Designing a minibinder against TsaE

The starting design is a 94-residue minibinder set against TsaE, a tRNA threonylcarbamoyladenosine biosynthesis protein from the Bacteroidota/Chlorobiota group. All structures and binding outcomes here are computed, not measured.

Target sequence: MSGKVLNILNNKLVTNSEDETTQLGAEFSQIFLKAGNVVALYGDLGSGKTRFVKGICKGLGFLENVTSPSFTIVNEYATKSVKIFHFDFYRVSSASEIVDIGFDDYIYDEGICVIEWADRVRDLLPPGRYDIYFRLGDSDTCREIEITKINCDSI

Starting binder: MSELEALREARDILREALEKGEDPPVRAIYDPDDPSRVVLAVVESDDEPLVVVAVDEDIRRALSSAEPYGEIDEDVLRLLIAALERAIAELEAQ

Co-folded model of the target and the binder:
């Protein structure tokens, strides 16, 4: 098969290994992400969020180790073309913590924000973004991933 | 937009670029573990991804040739159009 349409948005995508989840993240970032974009990730522990973020970073040219900043809340990765701000709000218990790190400043920067546990900051997310839902599949290595582009229709 | 509609639009966009001798709105997507290896081509409409084409070895080699800036010559453009036409035909037969 020399060519086919790959429909990444608005479909249930299935991965069967961590490497497949990483690859999907790399394809997603190369195809869709541009400076200033925001990616909100939702899903339980072990559902593939951090593996997907590693993929996003790889696709944007960051080849170093990527781990979730659960204690530091935000890590910054620099590539030749763009900054990536990787958030993990798993341990956040109050809005003041989000304000203290200057979350709005990151959202309005020209970097790309990738946010794990984004439900903790849902009211602060910009209307134009990508929402990505992660679920465990039928086997230990199977993950279900759904990527939706939320359009900023004004207002 | 249905998959078939997107494929037809992408084909028409590339055909028009070929007829006019213009740079087509196509981007190469690289294997993140091997940046010299193209794995996908993205056809765009209004600066947004419309269709993603998985490339075979012939298209991959042509897209990864000595041109460092991702220029697409007419031979590669014709191969991409042919790939879209095959995908359209497969869906129409379904």
């Amino acid at each position: 098969m020399s060519g086919k349409v790959l429909n990444i948005l608005n479909n249930k995508l299935v991965t069967n290994s961590e490497d497949e989840t990483t690859q999907l993240g790399a394809e997603f970032s190369q195809i869709f992400l541009k400076a200033g974009n925001v990616v909100a990730l939702y899903g339980d522990l072990g559902s593939g969020k951090t593996r997907f973020v590693k993929g996003i970073c790889k696709g944007l040219g960051f080849l170093e180790n990527v781990t979730s900043p659960s204690f530091t809340i935000v890590n910054e990765y620099a590539t030749k073309s763009v900054k990536i701000f990787h958030f993990d709000f798993y341990r956040v218990s109050s809005a003041s913590e989000i304000v203290d790190i200057g979350f709005d400043d990151y959202i309005y920067d020209e970097g790309i924000c990738v946010i794990e546990w984004a439900d903790r900051v849902r009211d602060l997310l910009p209307p134009g973004r990508y929402d990505i839902y992660f679920r465990l599949g039928d086997s230990d290595t199977c993950r279900e991933i759904e990527i939706t582009k939320i359009n900023c229709d004004s207002i | 937009m249905s998959e078939l509609e997107a494929l037809r639009e992408a084909r028409d966009i590339l055909r028009e670029a070929l007829e006019k001798g213009e740079d087509p709105p196509v981007r190469a997507i690289y294997d993140p573990d091997d940046p010299s290896r193209v794995v996908l081509a993205v056809v765009e409409s209004d600066d947004e991804p419309l269709v993603v084409v998985a490339v075979d070895e012939d298209i991959r080699r042509a897209l990864s040739s000595a041109e460092p800036y991702g220029e697409i010559d007419e031979d590669v453009l014709r191969l991409l159009i042919a790939a879209l036409e095959r995908a359209i035909a497969e869906l129409e037969a379904q």

The binder's third strand lies along the target's N-terminal segment, Met1 to Leu6, with the first and third helices alongside. Its first strand and the following loop meet the target helix carrying Gln23, Gln30 and Ile31, and reach target Lys58. Each variant is compared with the template, the best design so far, and every replacement is in the binder.

What does Val52→Gly do in the third strand, where valine packs against target Leu6 and Ile31?

Prediction: The variant binds more weakly in the model, and no reliable pose emerges. Glycine probably leaves a gap between these hydrophobic residues and loosens the strand.

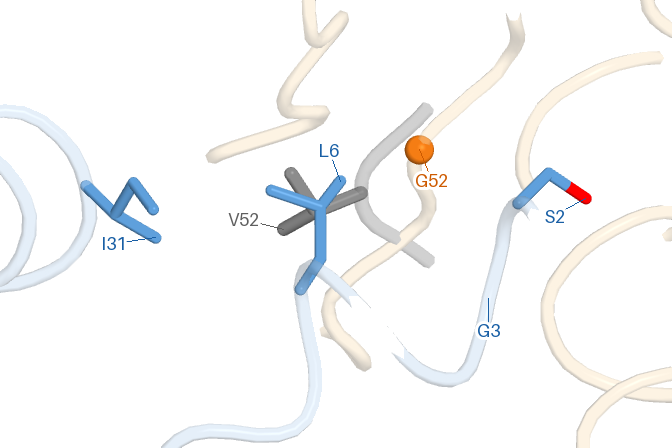
Val52→Gly beside target Leu6 and Ile31, with the old side chain gray, the new one orange and the target's residues blue. Dashes in these pictures mark polar contacts in a single prediction; some don't hold up in repeat predictions, and the text doesn't count them.

What about Val52→Thr with Ala54→Val, given that Ala54, in the same strand, only grazes target Ser2, Gly3 and Lys4?

Prediction: The pair is strongly disfavored by the calculation, and the binder's placement is uncertain. A hydroxyl in a greasy site or crowding at position 54 could be responsible.

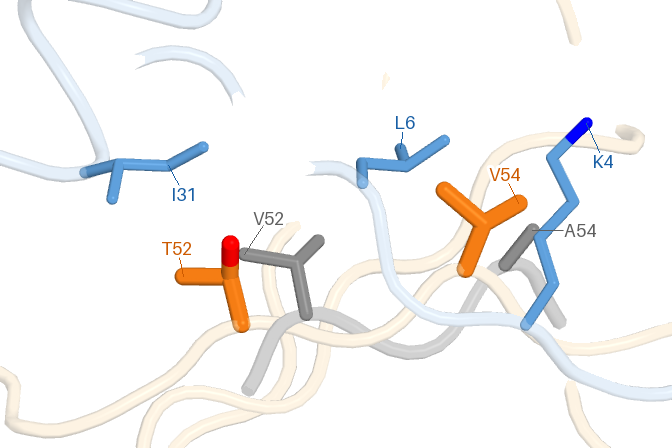
Val52→Thr and Ala54→Val, laid onto the template's pose, near target Lys4, Leu6 and Ile31.

How does Glu48→Leu fare, where the third-strand glutamate forms a salt bridge with target Lys149?

Prediction: It is expected to hurt, and yields no dependable pose. Leucine cannot pair with a charge, so it may suit this lysine-bearing patch poorly.

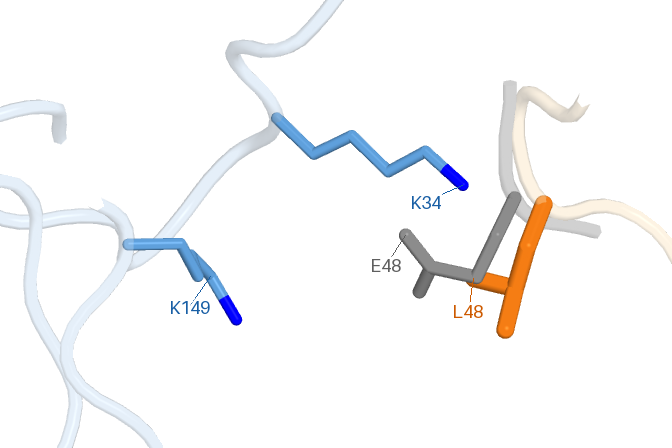
Glu48→Leu with target Lys34 and Lys149.

What follows from Glu3→Asp with Tyr30→Lys? First-helix Glu3 rests on target Val5, and the backbone of first-strand Tyr30 hydrogen-bonds to target Gln30.

Prediction: The variant underperforms badly in silico, with no clear docking position. Aspartate shortens the reach and lysine trades a ring for a charge, but their effects cannot be separated.

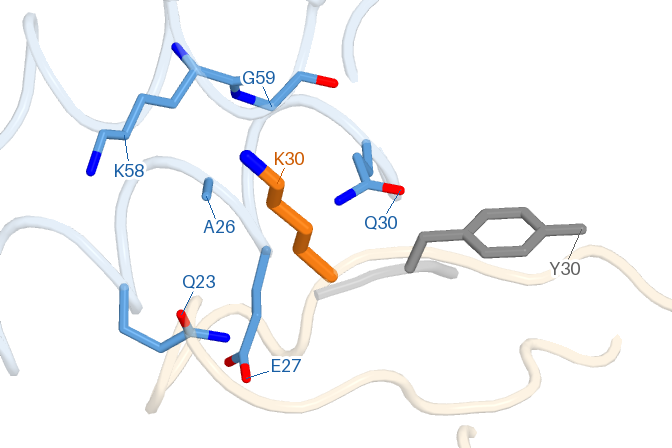
Tyr30→Lys, laid onto the template's pose, near target Glu27, Gln30 and Lys58.

What happens with Ala87→Met, at a third-helix position that just brushes target Gly3?

Prediction: It is tolerated in the model, with essentially no change, and is not kept. Methionine lies against target Gly3, Lys4 and Val5, and binder Ala54 gains a backbone hydrogen bond to Lys4. Extra contact evidently need not bring a gain.

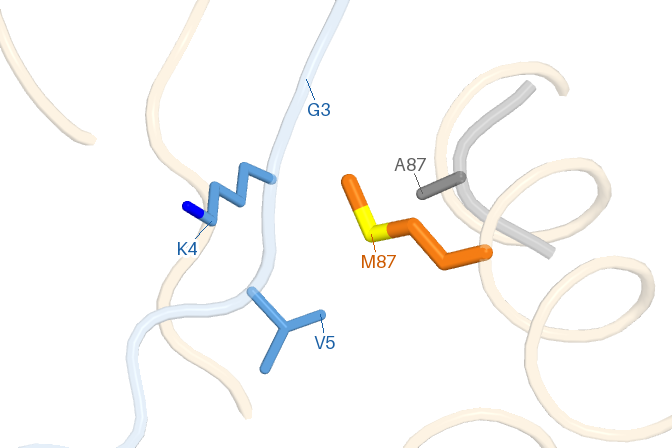
Ala87→Met with target Gly3, Lys4 and Val5.

What is the effect of Ile29→Ala, where the first-strand isoleucine sits against target Gln30 and Ile31?

Prediction: Binding is predicted to be much weaker, and the pose becomes unreliable. A lone methyl group is probably too small to cover this face of the helix.

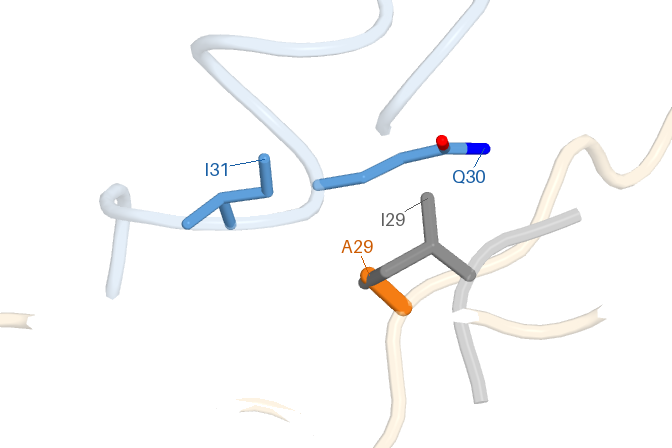
Ile29→Ala with target Gln30 and Ile31.

And Arg27→Ile, in the same strand, where arginine hydrogen-bonds to the backbone of target Gln30 and Ile31?

Prediction: The replacement is predicted to be severely damaging, leaving no trustworthy pose. Arginine likely caps exposed carbonyls at the end of the helix, which isoleucine cannot do.

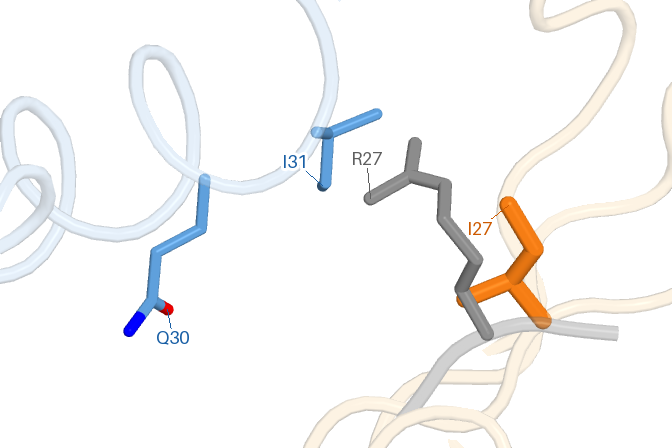
Arg27→Ile with target Gln30 and Ile31.

What comes of Leu7→Tyr, where the first-helix leucine touches target Val5?

Prediction: This variant is predicted to bind more tightly and becomes the template. Tyrosine keeps the Val5 contact and hydrogen-bonds to target Asn7, as binder Glu3 now does too. Binder Leu40 and Val42 reach target Ile31, while the Glu48 bridge to target Lys149 and the Val52 packing on target Leu6 disappear. A hydroxyl-tipped ring seems to suit neighboring hydrophobic and polar partners.

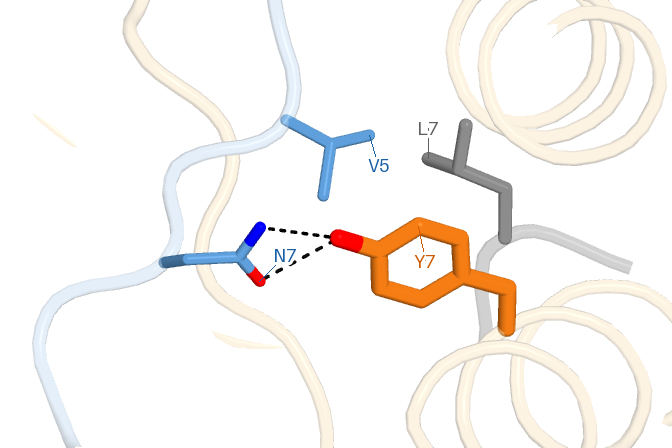
Leu7→Tyr with target Val5 and Asn7.

How does Arg27→Thr compare, placing a small polar residue where arginine bonds to the backbone of target Gln30 and Ile31?

Prediction: It underperforms in silico. Threonine makes no lasting target contact. The two contacts just lost return, but others go, including the Tyr7 bond to target Asn7. Together with the isoleucine result, this suggests that the site needs both length and hydrogen-bond donors.

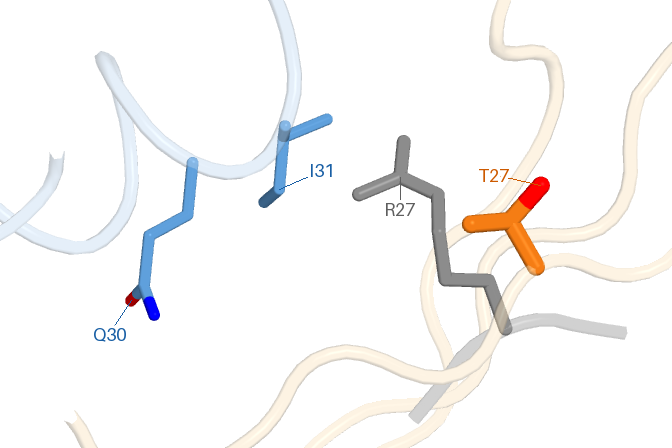
Arg27→Thr with target Gln30 and Ile31.

What does Leu79→Ile do at a third-helix position with no persistent target contact?

Prediction: The calculation favors it, and it is carried forward. Isoleucine meets target Met1 and Ser2, and binder Val53 now touches target Lys4. Branching nearer the backbone may offer a better ledge for the target's N-terminus.

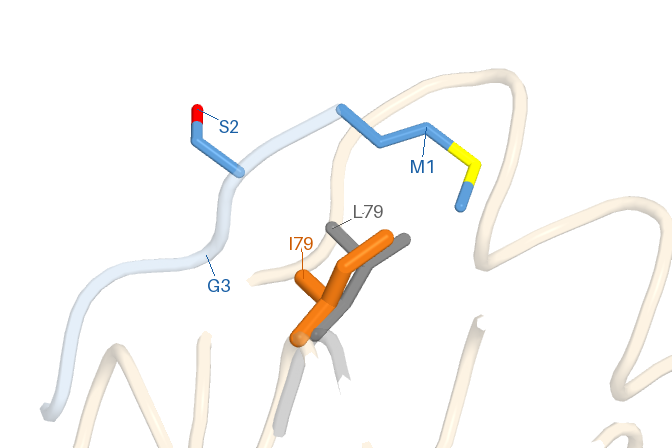
Leu79→Ile with target Met1, Ser2 and Gly3.

What about Pro32→Lys, in the loop after the first strand, where the template's proline leans on target Lys58?

Prediction: It is expected to help and joins the template. Lysine stretches across target Thr22, Gln23 and Lys58 and forms a salt bridge with Asp19, while its backbone hydrogen-bonds to Gln23. The long chain plausibly supplies both packing and a complementary charge.

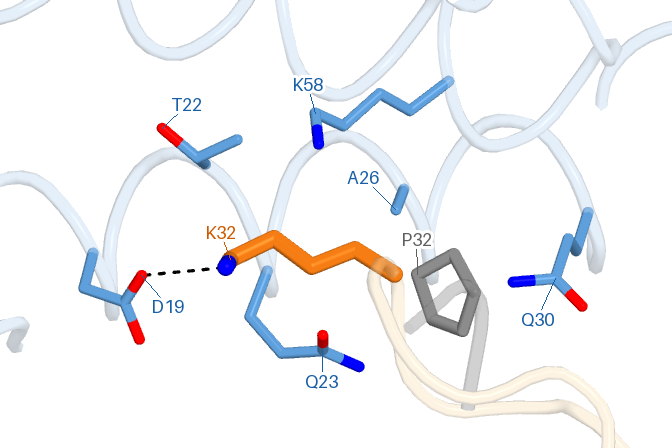
Pro32→Lys with target Asp19, Thr22, Gln23 and Lys58.

How does the adjacent Asp31→Ile fare, given that the aspartate only skims target Gln23?

Prediction: The calculation disfavors it heavily. Isoleucine makes only glancing contact with target Gln23 and Glu27, and binder Leu40 loses touch with Glu27. These small shifts hardly explain the drop, though aspartate may help shape the loop.

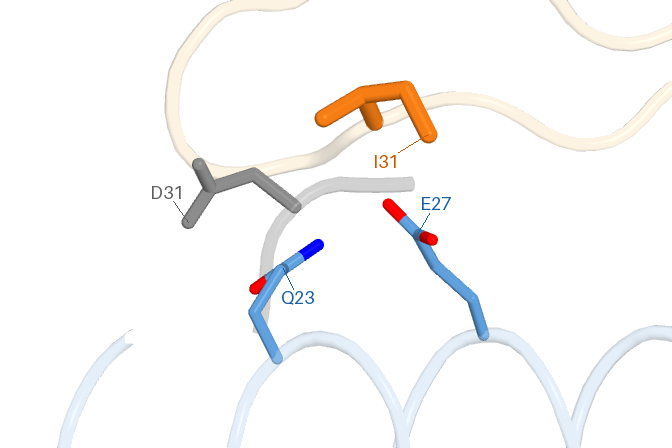
Asp31→Ile with target Gln23 and Glu27.

What results from Lys32→Leu with Ala54→Phe? Lys32 pairs with target Asp19, while Ala54 now packs against target Leu6 and shares a backbone hydrogen bond with Lys4.

Prediction: The pair is predicted to bind far more weakly, with no settled pose. Leucine removes a charge and phenylalanine may crowd the strand pairing, but this variant cannot apportion the loss.

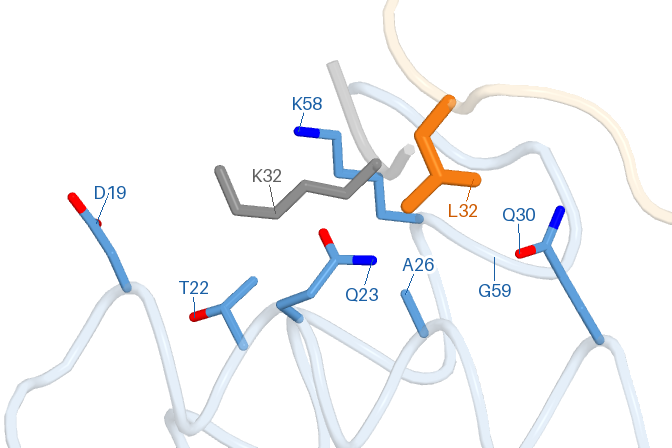
Lys32→Leu with target Asp19, Gln23 and Lys58.

What does Lys32→Leu do alone, at that same contact with target Asp19?

Prediction: It is disfavored by the calculation, though less than the pair. Leucine touches target Thr22, Gln23, Ala26 and Lys58 and keeps the backbone bond, but loses Asp19. The salt bridge therefore appears valuable, and Phe54 probably added harm of its own.

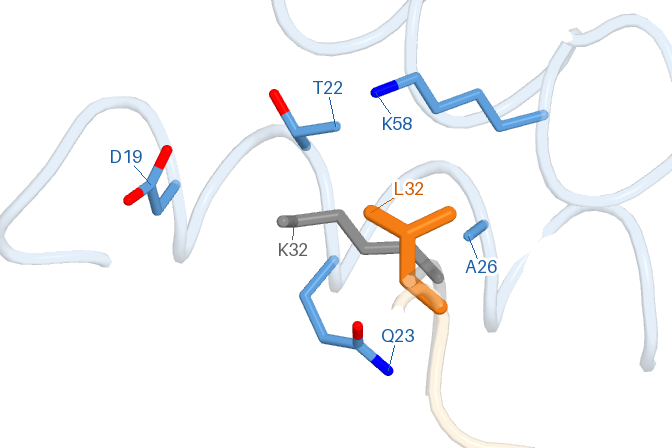
Lys32→Leu with target Asp19, Thr22, Gln23, Ala26 and Lys58.

What happens with Ile29→Val and Ala41→Leu? Ile29 now lies against target Glu27, Gln30 and Ile31, while second-strand Ala41 has no regular target contact.

Prediction: The variant outperforms the template by a wide margin in silico, and both replacements are kept. Valine retains target Glu27 and Gln30, and Leu41 still makes no stable target contact. Binder Asp56, Asp58 and Arg86 gain contacts with target Gly3, Ser2 and Met1, respectively. Valine may fit more snugly, or leucine may firm up the binder's fold; neither can be credited alone.

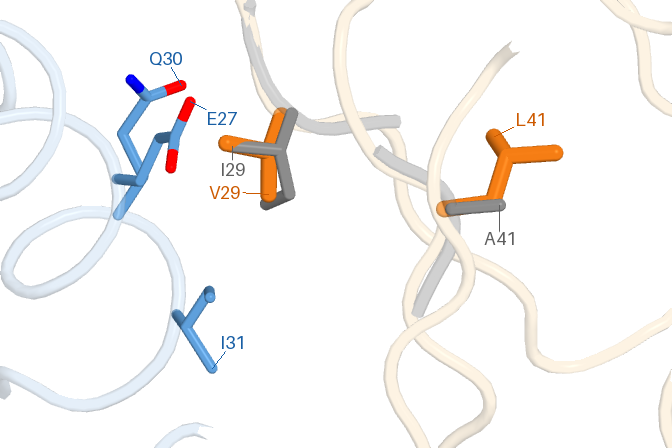
Ile29→Val and Ala41→Leu, with target Glu27, Gln30 and Ile31.

The best design overall carries Leu7→Tyr, Ile29→Val, Pro32→Lys, Ala41→Leu and Leu79→Ile. It is predicted to bind far more tightly than the start, with a confidently modelled interface.

Final binder: MSELEAYREARDILREALEKGEDPPVRAVYDKDDPSRVVLLVVESDDEPLVVVAVDEDIRRALSSAEPYGEIDEDVLRILIAALERAIAELEAQ

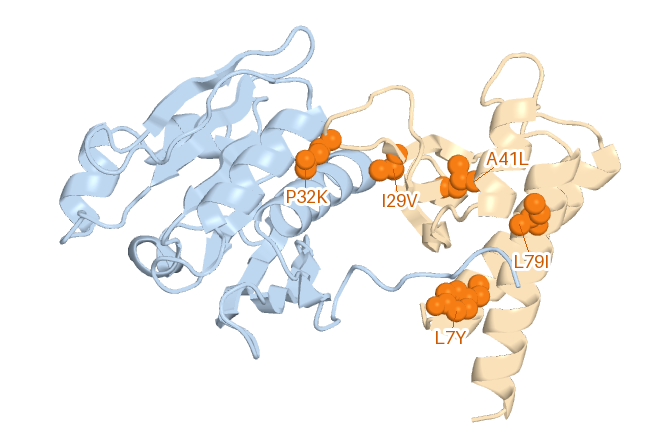
The final complex, with the target pale blue, the binder pale orange and side chains that differ from the start as orange spheres.

The predictions favor a binder that holds two parts of TsaE. Along the target's N-terminal segment, binder Val52 and Ala54 pair backbone to backbone with Leu6 and Lys4, with a hydrophobic side chain preferred at 52 and apparently a small one at 54. Tyrosine at 7 serves target Val5 and Asn7, while Ile79, Asp56 and Arg86 surround the tip of the chain. On the target helix, the calculations favor arginine at binder position 27 for the backbone, a branched hydrophobic residue at 29 and lysine at 32 for target Asp19. They also favor keeping binder Asp31 and Glu48, the latter finally paired with target Lys34. They argue against glycine at 52, alanine at 29, a bulky ring at 54, shorter residues at 27 and hydrophobic substitutes for the charges at 27, 31, 32 and 48.